The binder, an antibody Fv, covered an acidic helix and the neighbouring loops and helical turns on the molybdopterin synthase sulfur carrier subunit of a Chloroflexota bacterium. All structures and changes in binding described here were predicted computationally, and none was confirmed by measurement.

Target sequence: MSVSIYIPSPFRTITGSKDYISAVGNTVEDILDSIEEQYPGFSHLVFDEQHKLPGHINIYLNNQEIHEIEGLQTKVRSGDQLAIIPALAGGTM

Starting design: VH: QVQLQQPGAELVKPGASVKLSCKASGYTFTNRYINWVKQRPGQGLEWIGNILPLSGLTNYNERFKSKATLTVDTSSSTAYMQLSSLTSDDSAVYYCARKEYPDTQFAYWGQGTLVTVSA VL: EIVMTQAAPSVPVTPGESVSISCRSSKSLEVLGEVNLLYWFLQRPGQSPQLLIYRASNRFSGVPDRFSGSGSGTAFTLRISRVEAEDVGVYYCLQDLELQKTFGAGTKLELK

Backbone model:
Amino acid sequence: MSVSIYIPSPFRTITGSKDYISAVGNTVEDILDSIEEQYPGFSHLVFDEQHKLPGHINIYLNNQEIHEIEGLQTKVRSGDQLAIIPALAGGTM
Amino acid sequence: QVQLQQPGAELVKPGASVKLSCKASGYTFTNRYINWVKQRPGQGLEWIGNILPLSGLTNYNERFKSKATLTVDTSSSTAYMQLSSLTSDDSAVYYCARKEYPDTQFAYWGQGTLVTVSA
Amino acid sequence: EIVMTQAAPSVPVTPGESVSISCRSSKSLEVLGEVNLLYWFLQRPGQSPQLLIYRASNRFSGVPDRFSGSGSGTAFTLRISRVEAEDVGVYYCLQDLELQKTFGAGTKLELK
Repeated sequence: MSVSIYIPSPFRTITGSKDYISAVGNTVEDILDSIEEQYPGFSHLVFDEQHKLPGHINIYLNNQEIHEIEGLQTKVRSGDQLAIIPALAGGTM
Repeated sequence: QVQLQQPGAELVKPGASVKLSCKASGYTFTNRYINWVKQRPGQGLEWIGNILPLSGLTNYNERFKSKATLTVDTSSSTAYMQLSSLTSDDSAVYYCARKEYPDTQFAYWGQGTLVTVSA
Repeated sequence: EIVMTQAAPSVPVTPGESVSISCRSSKSLEVLGEVNLLYWFLQRPGQSPQLLIYRASNRFSGVPDRFSGSGSGTAFTLRISRVEAEDVGVYYCLQDLELQKTFGAGTKLELK
């Protein structure tokens, strides 16, 4: 499944300043691994030491937060859009 | 349990081609890159390339672009590497390998296939 | 292409000693100011390589805590405390900063 991913400004050093990239995968986790293969080091931004999404990173699939679905195991379809949004300290996005 | 199964040995003649297999089990085959690595007898490791089974997307080491062709058969959960125009320099053990997590590169390895190119 | 250099082709050890194995890269492997895309593997005689250390300093699952990795940028060290007979083999470093992955030439650990 090919999806478009919005990369927030703090992460763009890894993606060569691109704000949108494309990746393939069956789940959100697979998409993130595909991004890591294209941009090594990316997984450090979106996974903690237990290989889980840390609480300060929000991922939206078509404007819905993935924790409200199946988290990293949320399935994706071709043409879906992901957004990676870091939470600000003390605030709601 | 993730397993990558490879045949133990292949004996081939110079100038021929050989197609090496890597049969995957214990995970969703289409979701992870399969990497291929060469090791000549008594020598170090060289990365050949990888393939993502879901899309067929390949990346090759420049030294191997004219030597190796990576493919997959998703119905049998098997990755393949074809080596063409074999010479004695191609005699080596060939491994397939993959990640466990996005940050644990080459966490799983096959047992390797010994290719012997002999007249 | 990033060149990985392991200057020592072999290191003799007595069981119970501690040893260090060095690896250097021709380019900094550091991203984000803190993550180093450097990996360590052990290949025991007659076996496939096995992952020991990922991202320079993290032990892979099941790896004894006598193995540790350190370093950053272009210089990295694998330390083995209290070497055991099962630690004999060849140790390789790998960089995964670029799509074209490269290994060091290996350092063979031998018992005296």

Numbering runs sequentially along each chain. Binder residues are marked heavy or light, and unmarked residues belong to the target.

At the start, the heavy chain lay along the acidic helix, where heavy R32 formed a salt bridge with D30 and heavy K99 paired with D33 and E37. It also reached G25, N26, F47 and H51. The light chain covered the less charged surface of I14, P40, H44 and L45, while light R55 paired with E36.

## Mutant 1

In silico, light L32Y/V35L/R55Y lowered the expected affinity sharply. Light Y32 kept I14 and L45 but exchanged H44 for G41, and light L35 touched both G41 and H44. Light Y55 only grazed the target, giving up the arginine's salt bridge to E36 and hydrogen bond to S43. Heavy D103 also lost a hydrogen bond to H51. These polar losses may have mattered, but the three changes could not be separated, and the starting design remained the current lead.

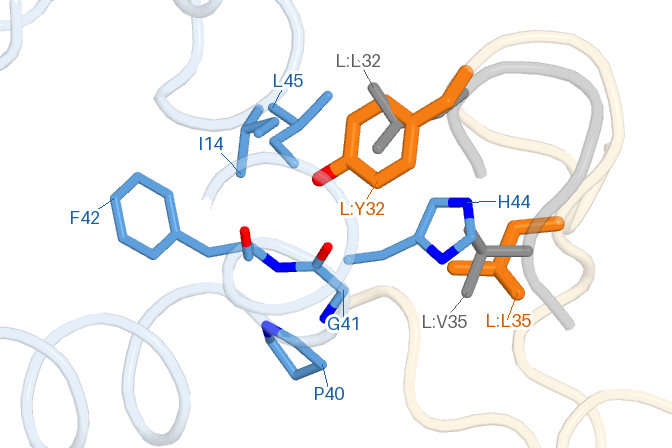
Light L32Y/V35L near target I14, G41, H44 and L45, with old side chains gray, new ones orange and target residues blue. Only one of the repeated predictions is pictured each time, with dashes for its possible hydrogen bonds; the text follows the consensus of the predictions, so the two can differ.

## Mutant 2

When heavy E100Y/Q105P was made together with light V35L, predicted binding fell steeply. Heavy E100 had made no consistent contact, heavy Q105 had brushed E37, and light V35 had rested on H44. The mutant could not be placed reliably on the target, so no new contacts explained the loss.

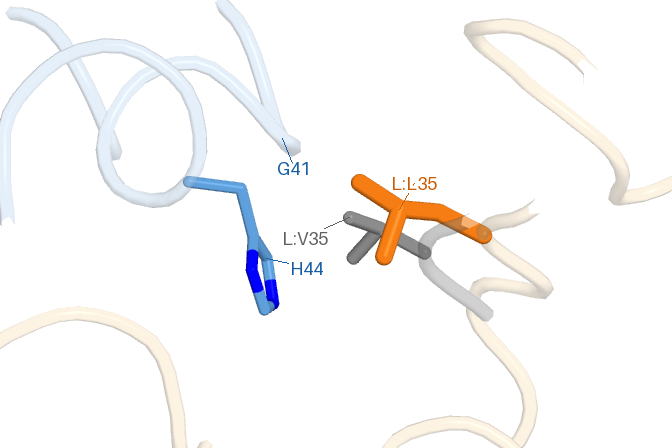
Light V35L beside target G41 and H44.

## Mutant 3

The prediction for heavy Y101D was a large loss of affinity. The tyrosine, in CDR-H3, had lain against H51, and no dependable complex emerged without it. Losing the ring probably removed useful packing, and an added carboxylate may have been unwelcome near so acidic a surface.

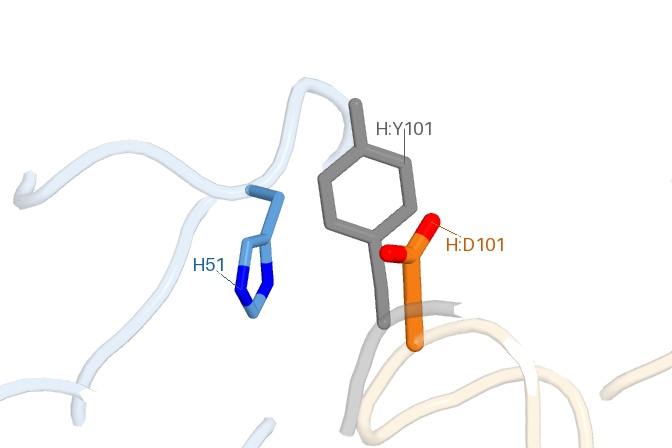
Heavy Y101D beside target H51.

## Mutant 4

The outcome of heavy L54S/P102R with light L32I was a strongly destabilized complex in the model. Heavy L54 had covered G25 and N26, heavy P102 had fitted against D33, E36 and F47, and light L32 had met I14, H44 and L45. With three packing sites altered and the new arrangement uncertain, no single change could be blamed.

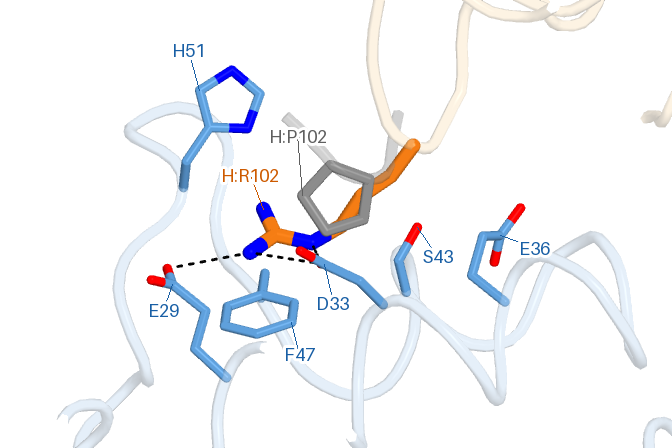
Heavy P102R among target E29, D33, E36, S43, F47 and H51.

## Mutant 5

A single change was made, light V35L, and the computed result was a severe decline in binding. The valine in CDR-L1 had packed against H44, whereas the leucine mutant had no well-defined binding position. Both side chains are hydrophobic, which suggested that leucine's shape fitted poorly in this setting. This change alone could have accounted for the losses in mutants 1 and 2, although that did not clear the others made with it.

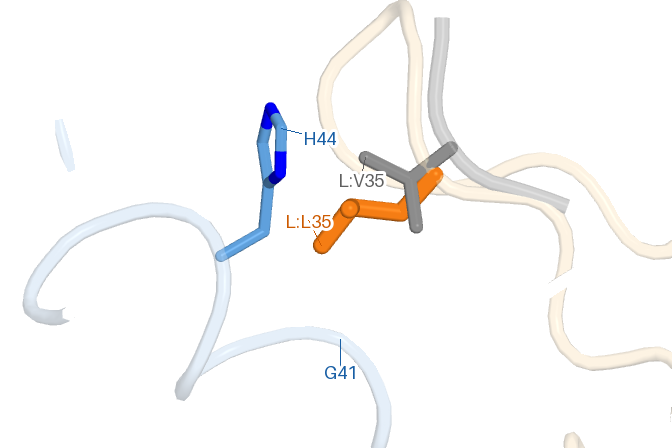
Light V35L near target G41 and H44, with the mutant laid onto the earlier design's pose.

## Mutant 6

In silico, light L37I raised the expected affinity. This CDR-L1 residue lay against P40 both before and after, so the contacts did not explain the gain. Isoleucine branches closer to the backbone and may have subtly altered the fit of the loop. The mutant became the current lead.

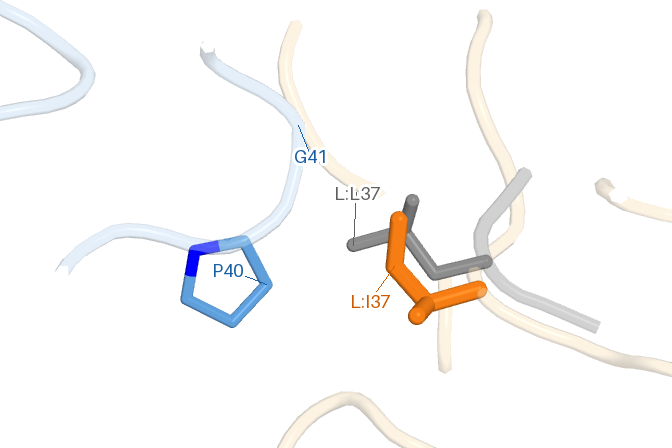
Light L37I beside target P40 and G41.

## Mutant 7

With heavy L52F and light I37E/R55Y in the binder, predicted binding dropped far below that of the current lead. Heavy L52 had touched V24, light I37 had covered P40, and light R55 had bonded to E36 and S43. No trustworthy structure resulted. Adding an acid while removing a base plausibly worked against this acidic target, though the larger ring near V24 may also have contributed.

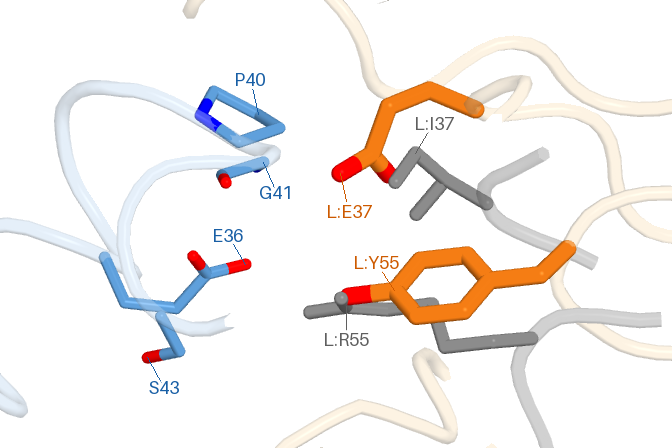
Light I37E/R55Y near target E36, P40, G41 and S43.

## Mutant 8

Heavy N31K/K99D with light E34L was predicted to cost a great deal of affinity. Heavy N31 had contacted D30, light E34 had hydrogen-bonded to H44, and heavy K99 had bridged D33 and E37. The mutant's placement was unresolved. Reversing the charge that faced two carboxylates seemed the likeliest cause, but it was not tested alone.

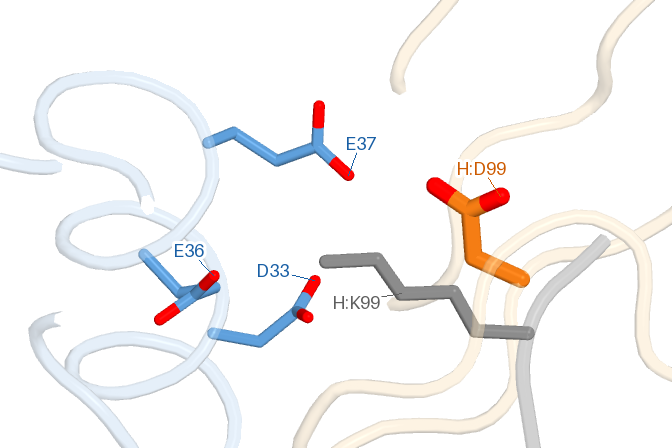
Heavy K99D near target D33, E36 and E37, with the mutant laid onto the earlier design's pose.

## Mutant 9

The computed outcome of heavy N31S/L54F was a more stable complex. In CDR-H1, heavy S31 formed a hydrogen bond to D30, where asparagine had only packed. In CDR-H2, heavy F54 kept the leucine's contacts with G25 and N26 and extended to M1 and V24. Either the new bond or the broader packing could have helped, and both changes passed into the current lead.

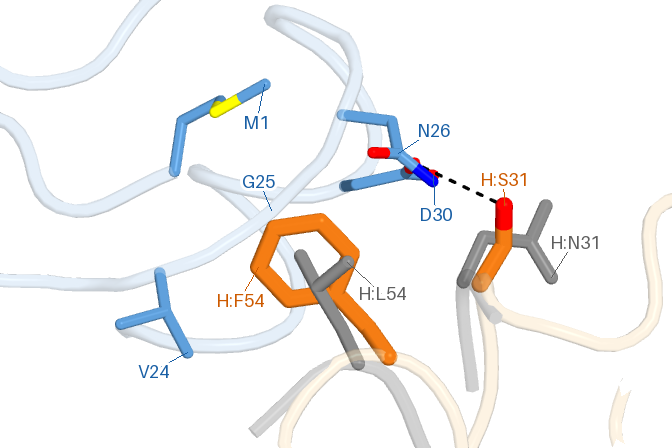
Heavy N31S/L54F against target M1, V24, G25, N26 and D30.

## Mutant 10

Two changes were made, heavy R32V and light K101E, and predicted binding declined greatly. Heavy R32 had paired with D30 and leaned on D33, while light K101 in CDR-L3 had sat at the edge of E37. No reliable complex was obtained. Both changes made the binder more negative opposite the acidic helix, a likely source of the loss.

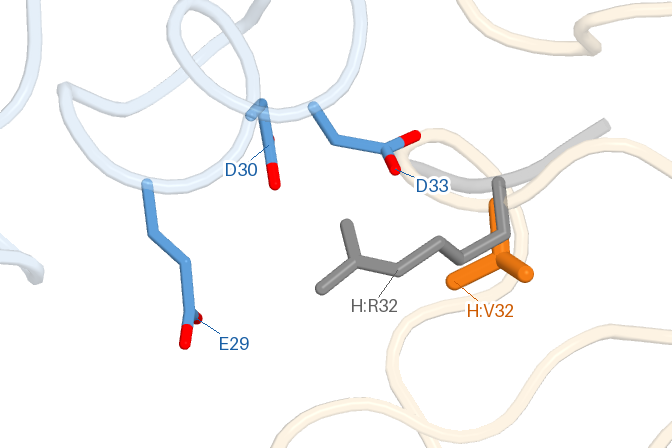
Heavy R32V near target E29, D30 and D33, with the mutant laid onto the earlier design's pose.

## Mutant 11

In silico, heavy S31V lowered the expected affinity markedly. Valine packed against G25 and D30 but had no hydroxyl to keep the hydrogen bond to D30. CDR-H3 shifted too: heavy Y101 left H51 for E29 and D33, and heavy P102 lost D33 and E36. A new hydrogen bond from heavy N50 to E37 did not compensate. The site appeared to prefer a small polar donor over hydrophobic contact, and the serine stayed.

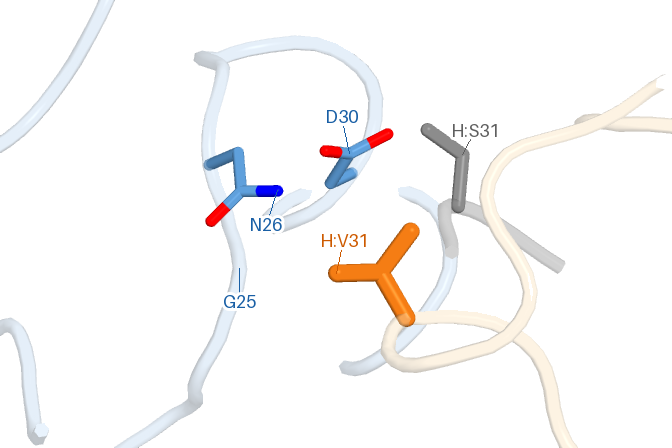
Heavy S31V beside target G25, N26 and D30.

## Mutant 12

When heavy F54L was combined with light D96R/K101R, predicted binding went up. In CDR-L3, light D96 had only skimmed P40, whereas the arginine formed a salt bridge with E37, packed against it and hydrogen-bonded to its backbone. Light R101 turned a marginal contact with E37 into another salt bridge. The restored heavy L54 gave up M1.

Elsewhere, hydrogen bonds appeared from heavy S31 to N26 and from heavy N50 to E37, while some packing on E36, P40 and H44 was lost. Better charge pairing around E37 was the most plausible source of the gain. All three changes were carried forward.

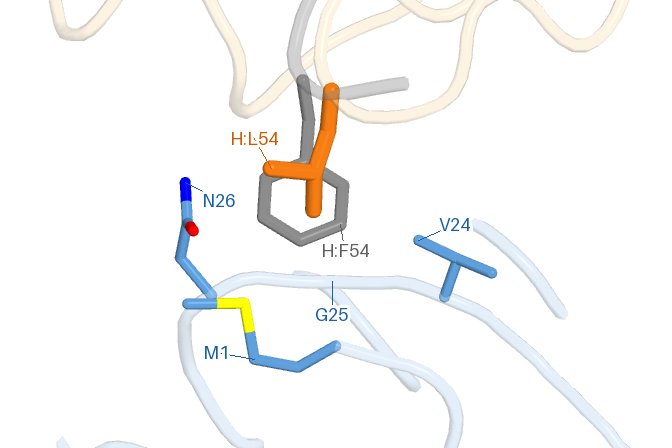
Heavy F54L beside target M1, V24, G25 and N26.

## Mutant 13

For heavy L52I/Y101H with light R96D, the prediction was a substantial loss of affinity. Heavy I52 still touched V24 and heavy H101 still touched H51, but light D96 lost all of the arginine's interactions with E37. The hydrogen bond from heavy S31 to N26 also disappeared. The pattern pointed to light R96 as important, although the heavy-chain changes could have carried costs of their own.

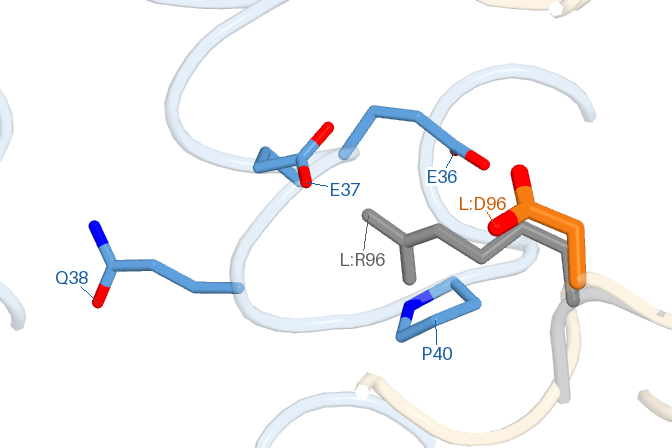
Light R96D near target E36, E37, Q38 and P40.

## Mutant 14

The modelled outcome of light V31L/V35T/N58R was a stabilized complex. Light V31 had scarcely reached I14, whereas leucine settled against G41 and L45. Light T35 kept the contact with H44. In CDR-L2, light R58 replaced a glancing contact with packing and a salt bridge at E49, an acid outside the helix.

Heavy P102 and heavy D103 gained backbone hydrogen bonds with S43 and H44, respectively, while light L32 left I14 and light E34 lost its hydrogen bond to H44. The gain could not be assigned to one change, and the whole set entered the current lead.

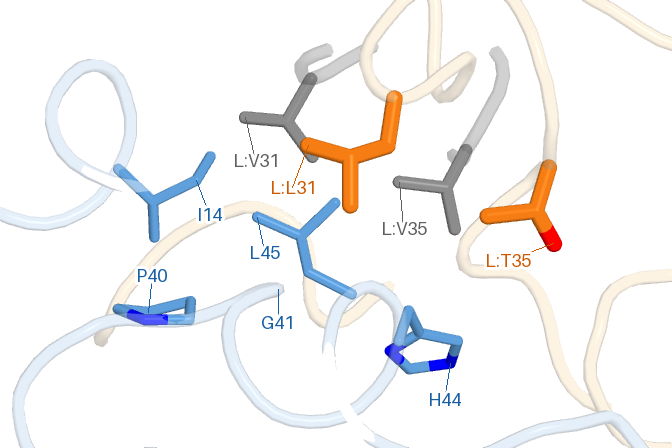
Light V31L/V35T among target I14, P40, G41, H44 and L45.

## Mutant 15

The changes light Y54D/R55T/R58F were made, and predicted binding was essentially unchanged. Light Y54, a framework residue, had hydrogen-bonded to H51 and the backbone of E49, and light R55 to the backbones of F47 and D48. Their replacements hardly met the target, while light F58 packed against E49 without a salt bridge. Heavy D103 gained packing with F47 and H51, but the contacts did not explain why so many lost bonds cost so little. The current lead was retained.

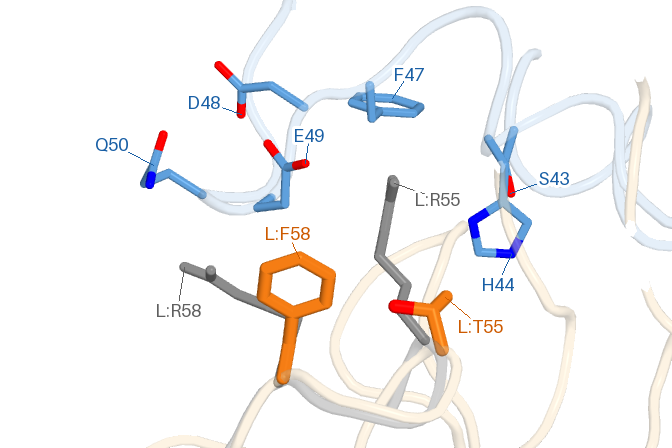
Light R55T/R58F near target H44, F47, D48 and E49.

## Mutant 16

In silico, light T35Q left the expected affinity about where it was. Glutamine lay against H44 as threonine had, although heavy D103 lost its packing there. In this background the site tolerated a longer polar side chain, so length alone seemed an unlikely explanation for the earlier leucine result. The threonine was kept.

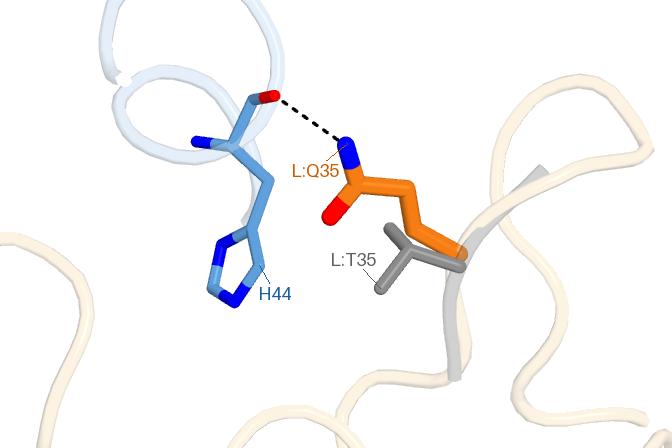
Light T35Q beside target H44.

## Mutant 17

Once heavy R32I/S55R/P102A was introduced, computed binding went down sharply. Heavy R32 had formed salt bridges with E29 and D30, whereas isoleucine made no lasting contact. Heavy P102 had packed against E29, D33 and F47 and made a backbone hydrogen bond to S43, but alanine only brushed that surface. Heavy R55 gained packing on V24 without finding an acidic partner, and heavy K99 lost its bridge to E37. A loosened hold on the helix probably explained the decline.

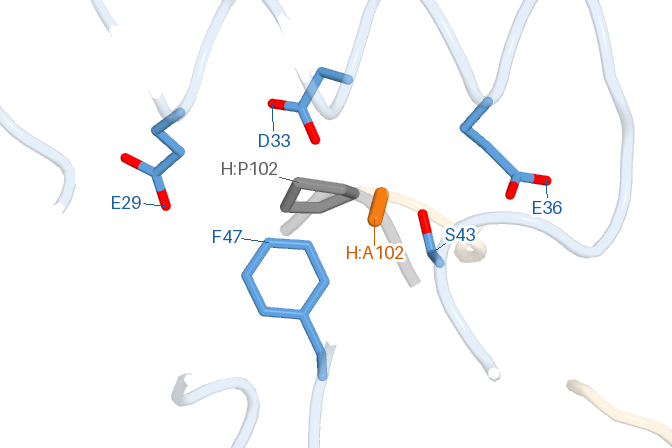
Heavy P102A among target E29, D33, E36, S43 and F47.

## Mutant 18

The predicted outcome of heavy P102N/T104S with light R58K was a much less stable complex. Light K58 preserved the salt bridge to E49, though not the packing, and heavy S104 gave up only a faint contact with H51. Heavy N102 lost the proline's whole seat on E29, D33, S43 and F47, and heavy K99 again parted from E37. Loss of the proline was the leading suspect, though it was not isolated. The current lead stood.

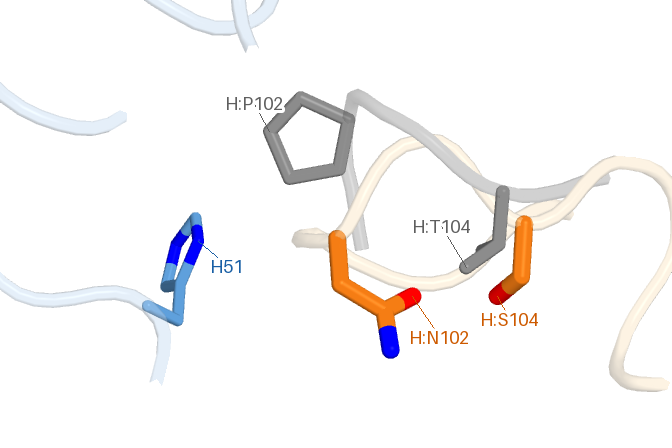
Heavy P102N/T104S near target H51, with the old binder laid onto the new pose.

## What the target favored

The best design overall was mutant 14, which had a confidently modelled interface and was predicted to bind far better than the start. It carried heavy N31S and light V31L/V35T/L37I/N58R/D96R/K101R.

Final design: VH: QVQLQQPGAELVKPGASVKLSCKASGYTFTSRYINWVKQRPGQGLEWIGNILPLSGLTNYNERFKSKATLTVDTSSSTAYMQLSSLTSDDSAVYYCARKEYPDTQFAYWGQGTLVTVSA VL: EIVMTQAAPSVPVTPGESVSISCRSSKSLELLGETNILYWFLQRPGQSPQLLIYRASRRFSGVPDRFSGSGSGTAFTLRISRVEAEDVGVYYCLQRLELQRTFGAGTKLELK

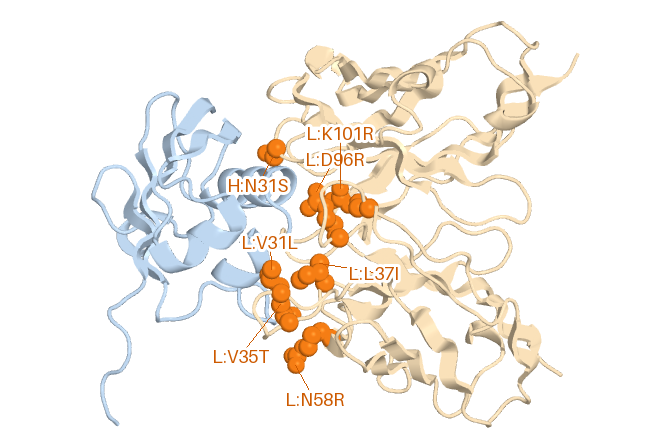
The whole final complex, with the target pale blue, the binder pale orange and side chains that differ from the start as orange spheres.

Above all, the predictions favored basic side chains placed directly against the acidic helix: heavy R32 at E29 and D30, heavy K99 at D33 and E37, light R96 at E36 and E37, and light R101 at E37. Beside them, they favored a small hydrogen-bond donor, heavy S31, at N26 and D30, and an aromatic ring, heavy Y101, on H51. Heavy P102 supplied compact packing between the helix and F47, and every mutant that replaced it fared far worse, though always with other changes present.

Around G41, H44 and L45, the preferred design used aliphatic residues, light L31, light L32 and light I37, with either threonine or glutamine accepted at light position 35. The margins seemed more permissive. Leucine and phenylalanine each appeared at heavy position 54 in an improved design, and light positions 54, 55 and 58 could be replaced together at little predicted cost.

The predictions argued against removing positive charge or adding acids opposite the helix, and against disturbing the CDR-H3 proline. The clearest changes to avoid, each tested alone, were valine at heavy position 31, aspartate at heavy position 101 and leucine at light position 35.